Swapping residues in an antibody against a GNAT family N-acetyltransferase

The target is a GNAT family N-acetyltransferase from Hyphomicrobiales: MIEANLLRTLEEKVAIEEAQFDDLPAIIAIDSDLTGIQKPETWYGYYAPVMTGAQRTFMVARHDGAVVGYVVGEVRAWEFGSPPCGWLFAIGVRKDVRLAGIGTLLFNALQERFRRLGVHTMRTMLHIDDHLLISFFRSHGMTAGPFIELEMGISSGPGDA

The starting antibody Fv, numbered sequentially along each chain, is: VH: EVQLQQSGAELVRPGSSVKISCKGSGYDFTTYAINWVKQRPGQGLEWIGQIFPGSGVINYNGKFKGKATLTADKSSSTAYMQLSSLTSEDSAVYFCASVFLEDDELKSFWGQGTSVTVSS VL: DIVLTQSPASLTVSLGQRATISCRASESLDYGSYTFLHWYQQKPGQPPKLLIYRGSKLASGIPARFSGSGSRTDFTLTINPVEADDVATYYCQQLKKRPLTFGGGTKLEIK

A model of the two together, with the target as the first chain:
Amino acid sequence: MIEANLLRTLEEKVAIEEAQFDDLPAIIAIDSDLTGIQKPETWYGYYAPVMTGAQRTFMVARHDGAVVGYVVGEVRAWEFGSPPCGWLFAIGVRKDVRLAGIGTLLFNALQERFRRLGVHTMRTMLHIDDHLLISFFRSHGMTAGPFIELEMGISSGPGDA
Amino acid sequence: EVQLQQSGAELVRPGSSVKISCKGSGYDFTTYAINWVKQRPGQGLEWIGQIFPGSGVINYNGKFKGKATLTADKSSSTAYMQLSSLTSEDSAVYFCASVFLEDDELKSFWGQGTSVTVSS
Amino acid sequence: DIVLTQSPASLTVSLGQRATISCRASESLDYGSYTFLHWYQQKPGQPPKLLIYRGSKLASGIPARFSGSGSRTDFTLTINPVEADDVATYYCQQLKKRPLTFGGGTKLEIK
């Protein structure tokens, strides 16, 4: 965990702001560097709802005018009987940035946004082998929730008719 | 049924201020932004700004910064726009509007409009 | 700011004919499969009403004789066949960047 003085110093250098359309190329570059996959359509889809509603939150961390990280979340309600909750479904920090705690600023900003929206539960989903990201979320107080993920393959079908 | 109900027409003097209301019903008022749009007689549509009542976020068209002030009251499901230092250029119909984007479907709801006439 | 330029400014057609309205954007409104351009109808004394969203998708309750097409900077609203109820002013609008902007409008009349 980052000490309060170090976080306060970081807040003087790094701004957490609403994502703008022109931030998307930098966000795509960060995600592609972190994952090895370019998926620009995904990022434009994350962005579009923020122009109209509060359900989707898309924020960036900015340092010296450059995007150095991002966070995306959404308020979801009544799926599987769940009352309104906040889903974090993307968070990333540029690998080459030497400012520790940017991920914490992004997480805290999303948590505060969900609080303002009247949401009392925040959730995420992780690959079971992503030990660093699991450790990050656990260090911020996240624990196993009441749901499990189940999957099955779906075959292609008997052929194109 | 989603409705945006605006306050009535205003006749005001130059240099004064006016406050227009927009009451939302039929949906969770905190979910979507309230946008404000100006239309002068015989002219097109001009976006003034938007307020997100749930988060408190406000975005202004720079042209209207200092002219318009947007607020919202979540408990009454009402958004407000105050126009200050009124001139004849502010005589227009003002709309509130909300745009919903759900499951990639976009829907749009508009108030009936509020006419503001600035007259000496 | 993204400027939307509509043409023509006014259009007169006979009932049953095709009306075509153009909107040109000062920068691309397409990114991947996502399109940030929308079309509105405004009848006299009424607020605008959404017709087409994301360039080509028909809004709920809008007749299929309205359609949208185009890509990048050039978009078209088509009304075919034109009916008497279609007398209105039509606006394109972008939701890509703040400030949100509208085209100057195209007034449709029936001769």

All structures and binding effects here are computed, not measured, and may be mistaken.

What happens with VL Y31L, which replaces a CDR-L1 tyrosine resting against target F21 and Y44? Predicted binding is reduced. Leucine still reaches both rings, but contacts drop away elsewhere, including a hydrogen bond from VH Q50 to the target M51 backbone. The flat tyrosine may help seat the whole antibody. The starting design remains the parent, on which new swaps are made.

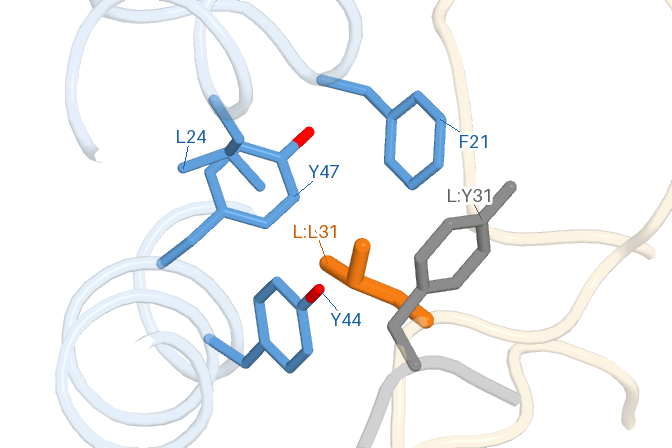
VL Y31L near target F21, Y44 and Y47, with the old side chain gray, the new one orange and the target blue. Throughout, dashed lines are the polar contacts of just the one model drawn; the description keeps to bonds found in a majority of the models.

VL S33 grazes target E41, and VL Y34 lies against target Y44, G45 and A48. How does a design with S33D and Y34F fare? It is expected to be a much weaker binder. No reliable pose emerges. Aspartate could repel E41, though the loss of the tyrosine hydroxyl may also matter.

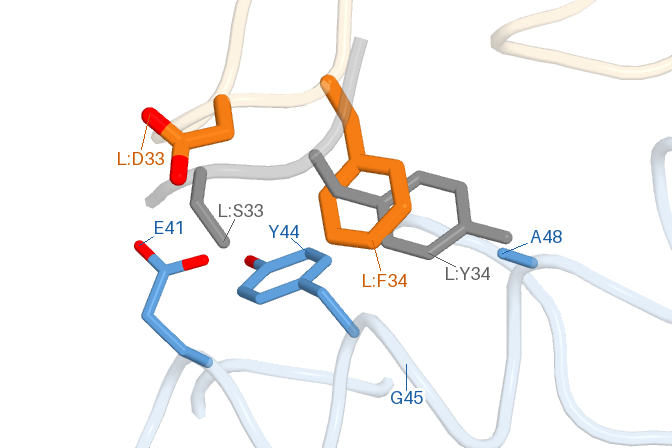
VL S33D and Y34F beside target E41, Y44, G45 and A48.

In CDR-H2, VH F52 covers target T52, G53 and A54. What does F52L do? The swap is predicted to be highly damaging, leaving the antibody's placement uncertain. Leucine is also hydrophobic, so that property alone does not seem to be enough against this loop.

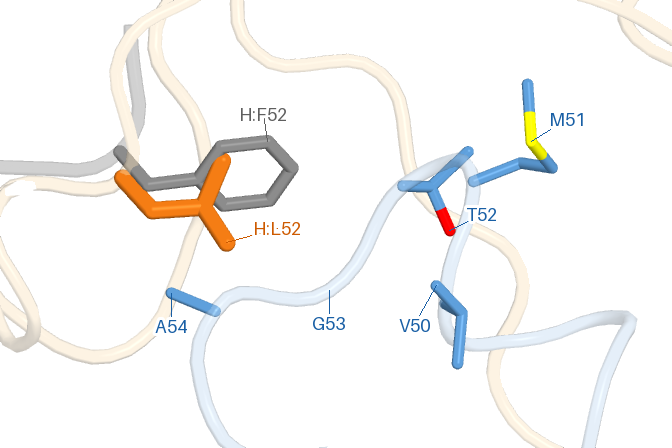
VH F52L next to target residues V50 through A54.

What about VH V99L together with VL K97L? The valine touches target T52, while the lysine leans on target F21 and forms a salt bridge with D22. This design scores far below the parent and has no dependable pose. Removing the charge that pairs with D22 is a plausible cause, but the two swaps cannot be separated.

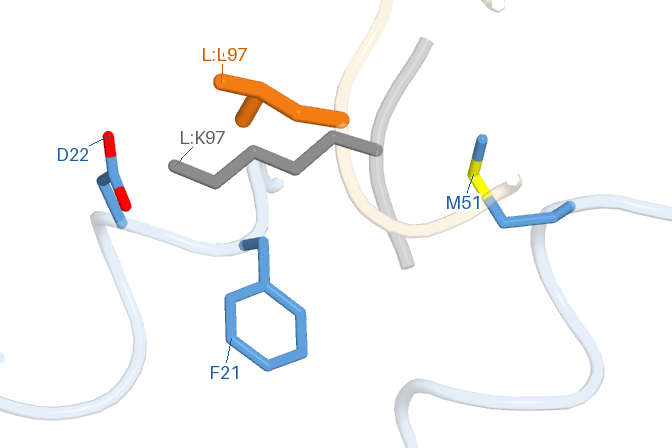
VL K97L with target F21, D22 and M51.

VL K96, in CDR-L3, packs against target F21 and hydrogen-bonds to target Y47 through its own backbone. Where does K96V lead? The modelled interaction gets much weaker, with no trustworthy arrangement of the partners. Valine keeps the backbone groups, but its short, branched side chain may miss F21 or alter the loop.

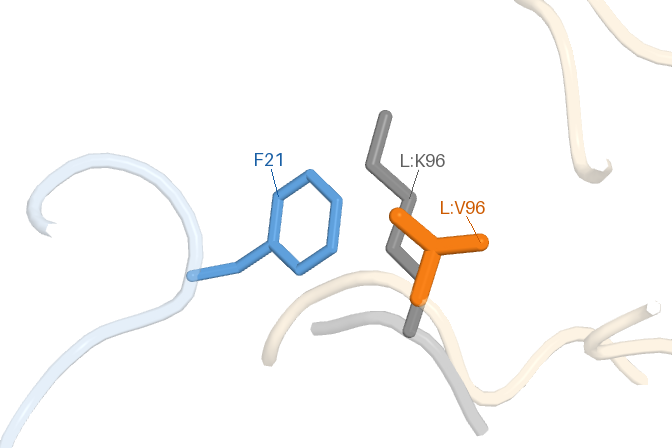
VL K96V beside target F21.

Back at the tyrosine that meets target F21 and Y44, how does VL Y31I perform? Predicted binding is sharply reduced. The complex cannot be placed with confidence. Two aliphatic replacements have now lost ground, suggesting that this aromatic patch prefers a ring.

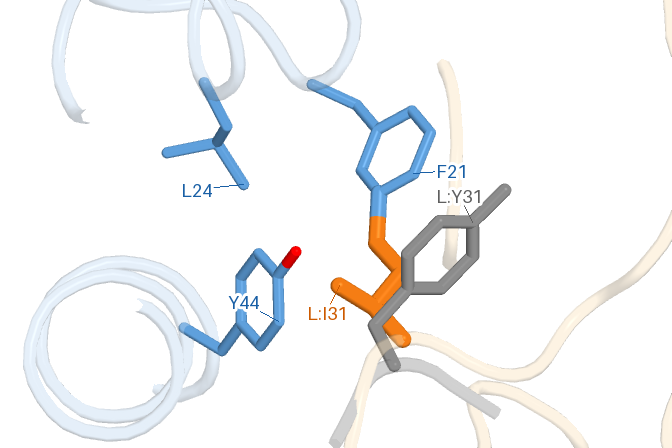
VL Y31I near target F21, L24 and Y44.

VH A33 shares a backbone hydrogen bond with target T52, VH G54 brushes target R116 and L117, and VL K97 contacts target F21 and D22. What comes of combining A33P, G54Y and K97P? A far weaker binder is expected, and its pose is unresolved. Any of the three could be responsible: proline lacks a backbone NH and stiffens loops, tyrosine needs more room than glycine, and the charge facing D22 is gone.

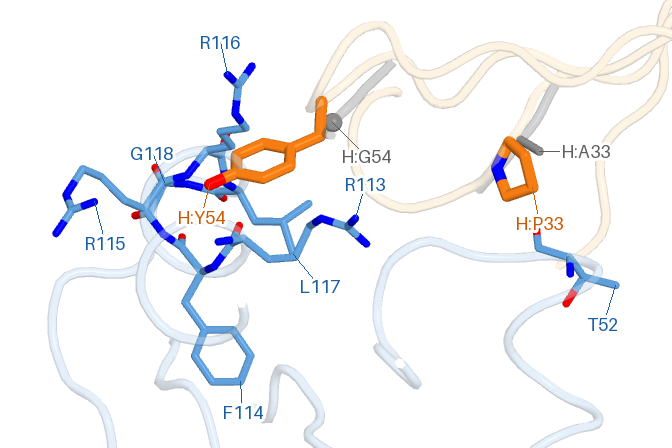
VH G54Y and A33P laid onto the parent's pose, near target T52 and R113 through G118.

How does VL K96W compare with the lysine that contacts target F21 and Y47? It scores well below the parent, without a credible pose. A large ring serves no better than valine did, perhaps because the site suits a slender, flexible side chain.

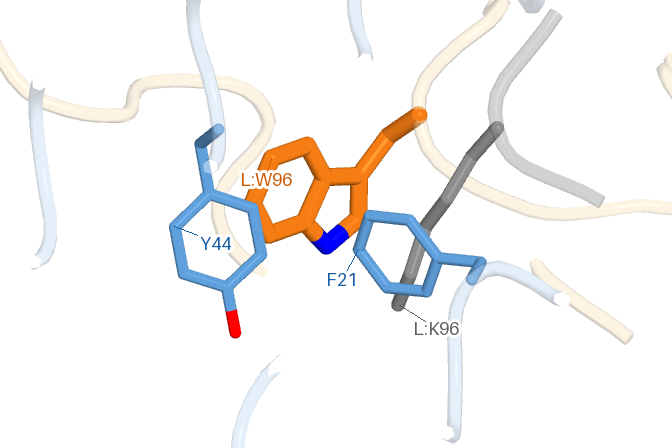
VL K96W with target F21 and Y44.

What if VH V99I, VL Y34V and VL K96L come together? The old residues touch target T52, the Y44, G45 and A48 patch, and F21 and Y47, respectively. The combination is predicted to be severely damaging and yields no settled complex. Losing K96 fits the earlier results, although shrinking Y34 or enlarging V99 could contribute.

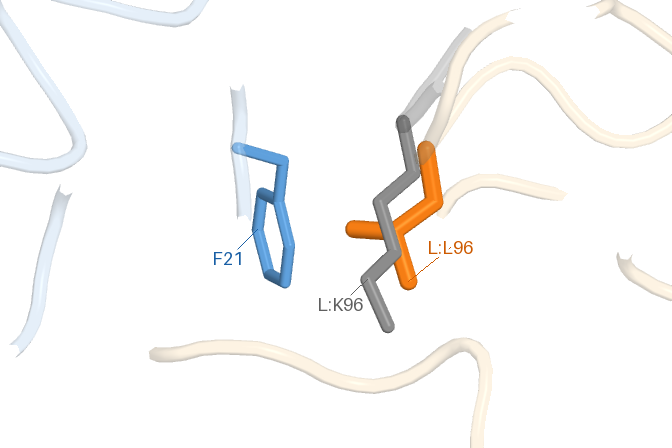
VL K96L beside target F21.

VH F100, in CDR-H3, makes no lasting contact with the target. What is the effect of F100Q? Predicted binding is improved. Glutamine makes no lasting contact either, and VH Y32 stops touching target G53, so the contacts do not explain the gain. This design becomes the parent.

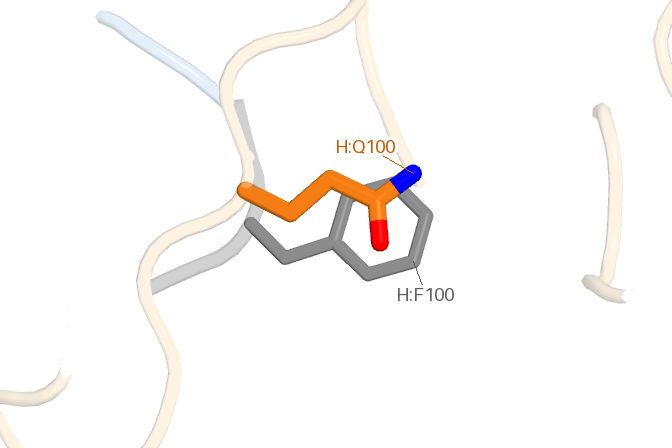
VH F100Q, with no target residue close enough to be drawn.

In this parent, VH F52 covers target T52 through A54, and VL Y34 rests on target Y44 and G45. What do F52D and Y34W do as a pair? The modelled interaction gets stronger. Aspartate stays against G53 and A54 and hydrogen-bonds to the A54 backbone. Tryptophan spans Y44, G45 and A48 and hydrogen-bonds to target E41. Elsewhere, VH Y32 meets target T52, and VL R98 gains a salt bridge with target E18.

Aspartate may suit the loop because, unlike leucine, it can bond to exposed backbone, while a broad ring can lie close to a helix at glycine and alanine. Neither swap can be credited alone, and both are carried forward.

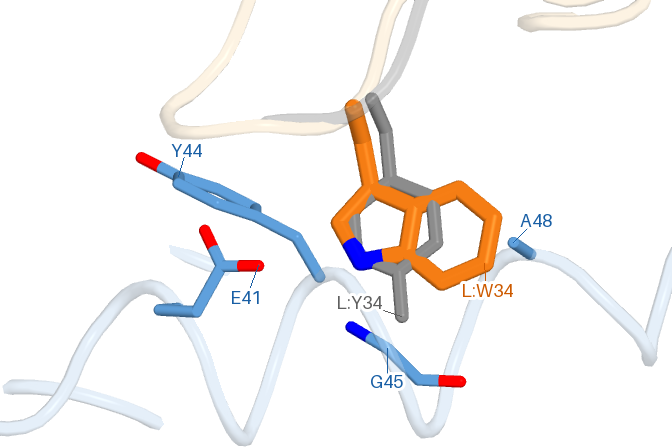
VL Y34W against target E41, Y44, G45 and A48.

VH D52 now holds the target A54 backbone, while VH S55 touches target R113 and forms a backbone hydrogen bond to R116. How do D52N and S55A turn out? Predicted binding is essentially unchanged. Asparagine bonds to the target G53 backbone instead, and alanine only skims target L117. VH T31 gains a backbone bond with target Q55, and VH Y32 reaches target A54, which may offset the losses. The parent stays as it is.

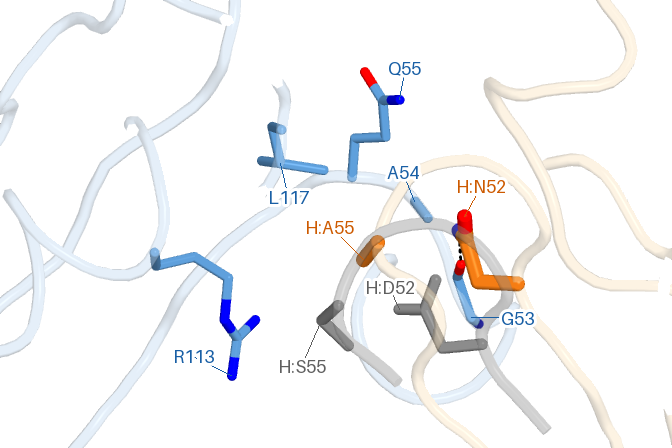
VH D52N and S55A near target G53, A54, Q55, R113 and L117.

VH T31 sits against target Q55, and VL F36 against target F21, Y47 and A48. What follows from T31Y with F36M? The design is expected to be a considerably weaker binder, with no convincing pose. Tyrosine may crowd its site, or methionine may fit the aromatic patch poorly.

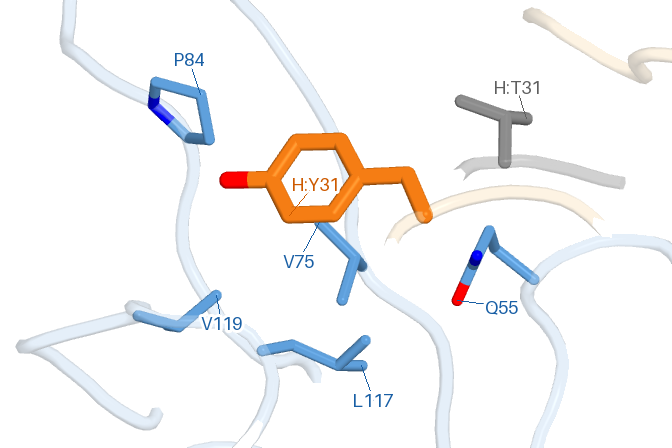
VH T31Y among target Q55, V75, P84, L117 and V119.

What about VH S55D, VH V99Y and VL L95M? The serine contacts target R113 and R116, the valine now just grazes target T52, and the leucine touches target M51. This design scores above the parent and replaces it. D55 forms a salt bridge with R113 and packs against R113 and L117. Y99 and M95 keep much the same contacts as their predecessors, while VL W34 loses its bond to target E41. Charge pairing is the likeliest explanation, though no design isolates it.

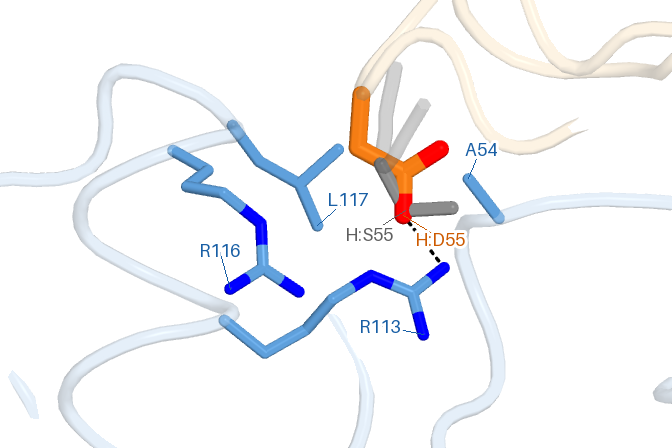
VH S55D with target A54, R113, R116 and L117.

The best design carries VH F52D, S55D, V99Y and F100Q, plus VL Y34W and L95M. It has a confidently modelled interface and is expected to be a much stronger binder than the start: VH: EVQLQQSGAELVRPGSSVKISCKGSGYDFTTYAINWVKQRPGQGLEWIGQIDPGDGVINYNGKFKGKATLTADKSSSTAYMQLSSLTSEDSAVYFCASYQLEDDELKSFWGQGTSVTVSS VL: DIVLTQSPASLTVSLGQRATISCRASESLDYGSWTFLHWYQQKPGQPPKLLIYRGSKLASGIPARFSGSGSRTDFTLTINPVEADDVATYYCQQMKKRPLTFGGGTKLEIK

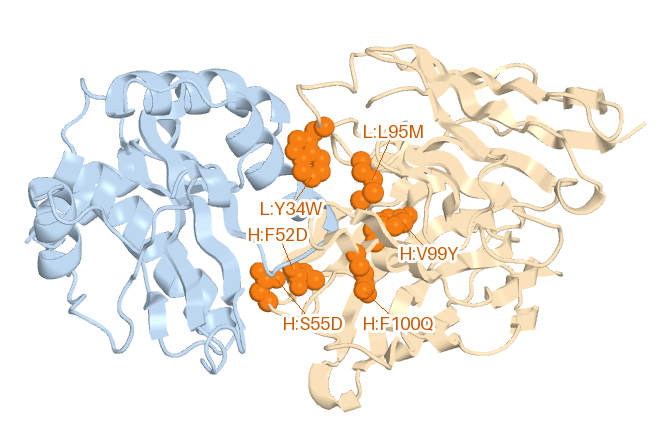
The whole final complex, with the target pale blue, the binder pale orange and the changed side chains as orange spheres.

What does this target want from a binder? Over target F21 and the helix from Y44 to A48, the predictions favor aromatic residues at VL 31, 34 and 36, with tryptophan at 34. They favor keeping VL K96 against target F21, and the positive charges of VL K97 and R98 opposite target D22 and E18. Along target M51 through A54, they favor backbone hydrogen bonds from VH A33, VH Q50 and a small polar residue at VH 52. Near target R113 they favor acid, with VH D52 and D55 both forming salt bridges in the best design.

The predictions argue most clearly against leucine or isoleucine at VL 31, valine or tryptophan at VL 96, and leucine at VH 52. Prolines in the contact loops, bulk at VH 31 or 54, and acid facing target E41 also look risky, though each appears only alongside other swaps.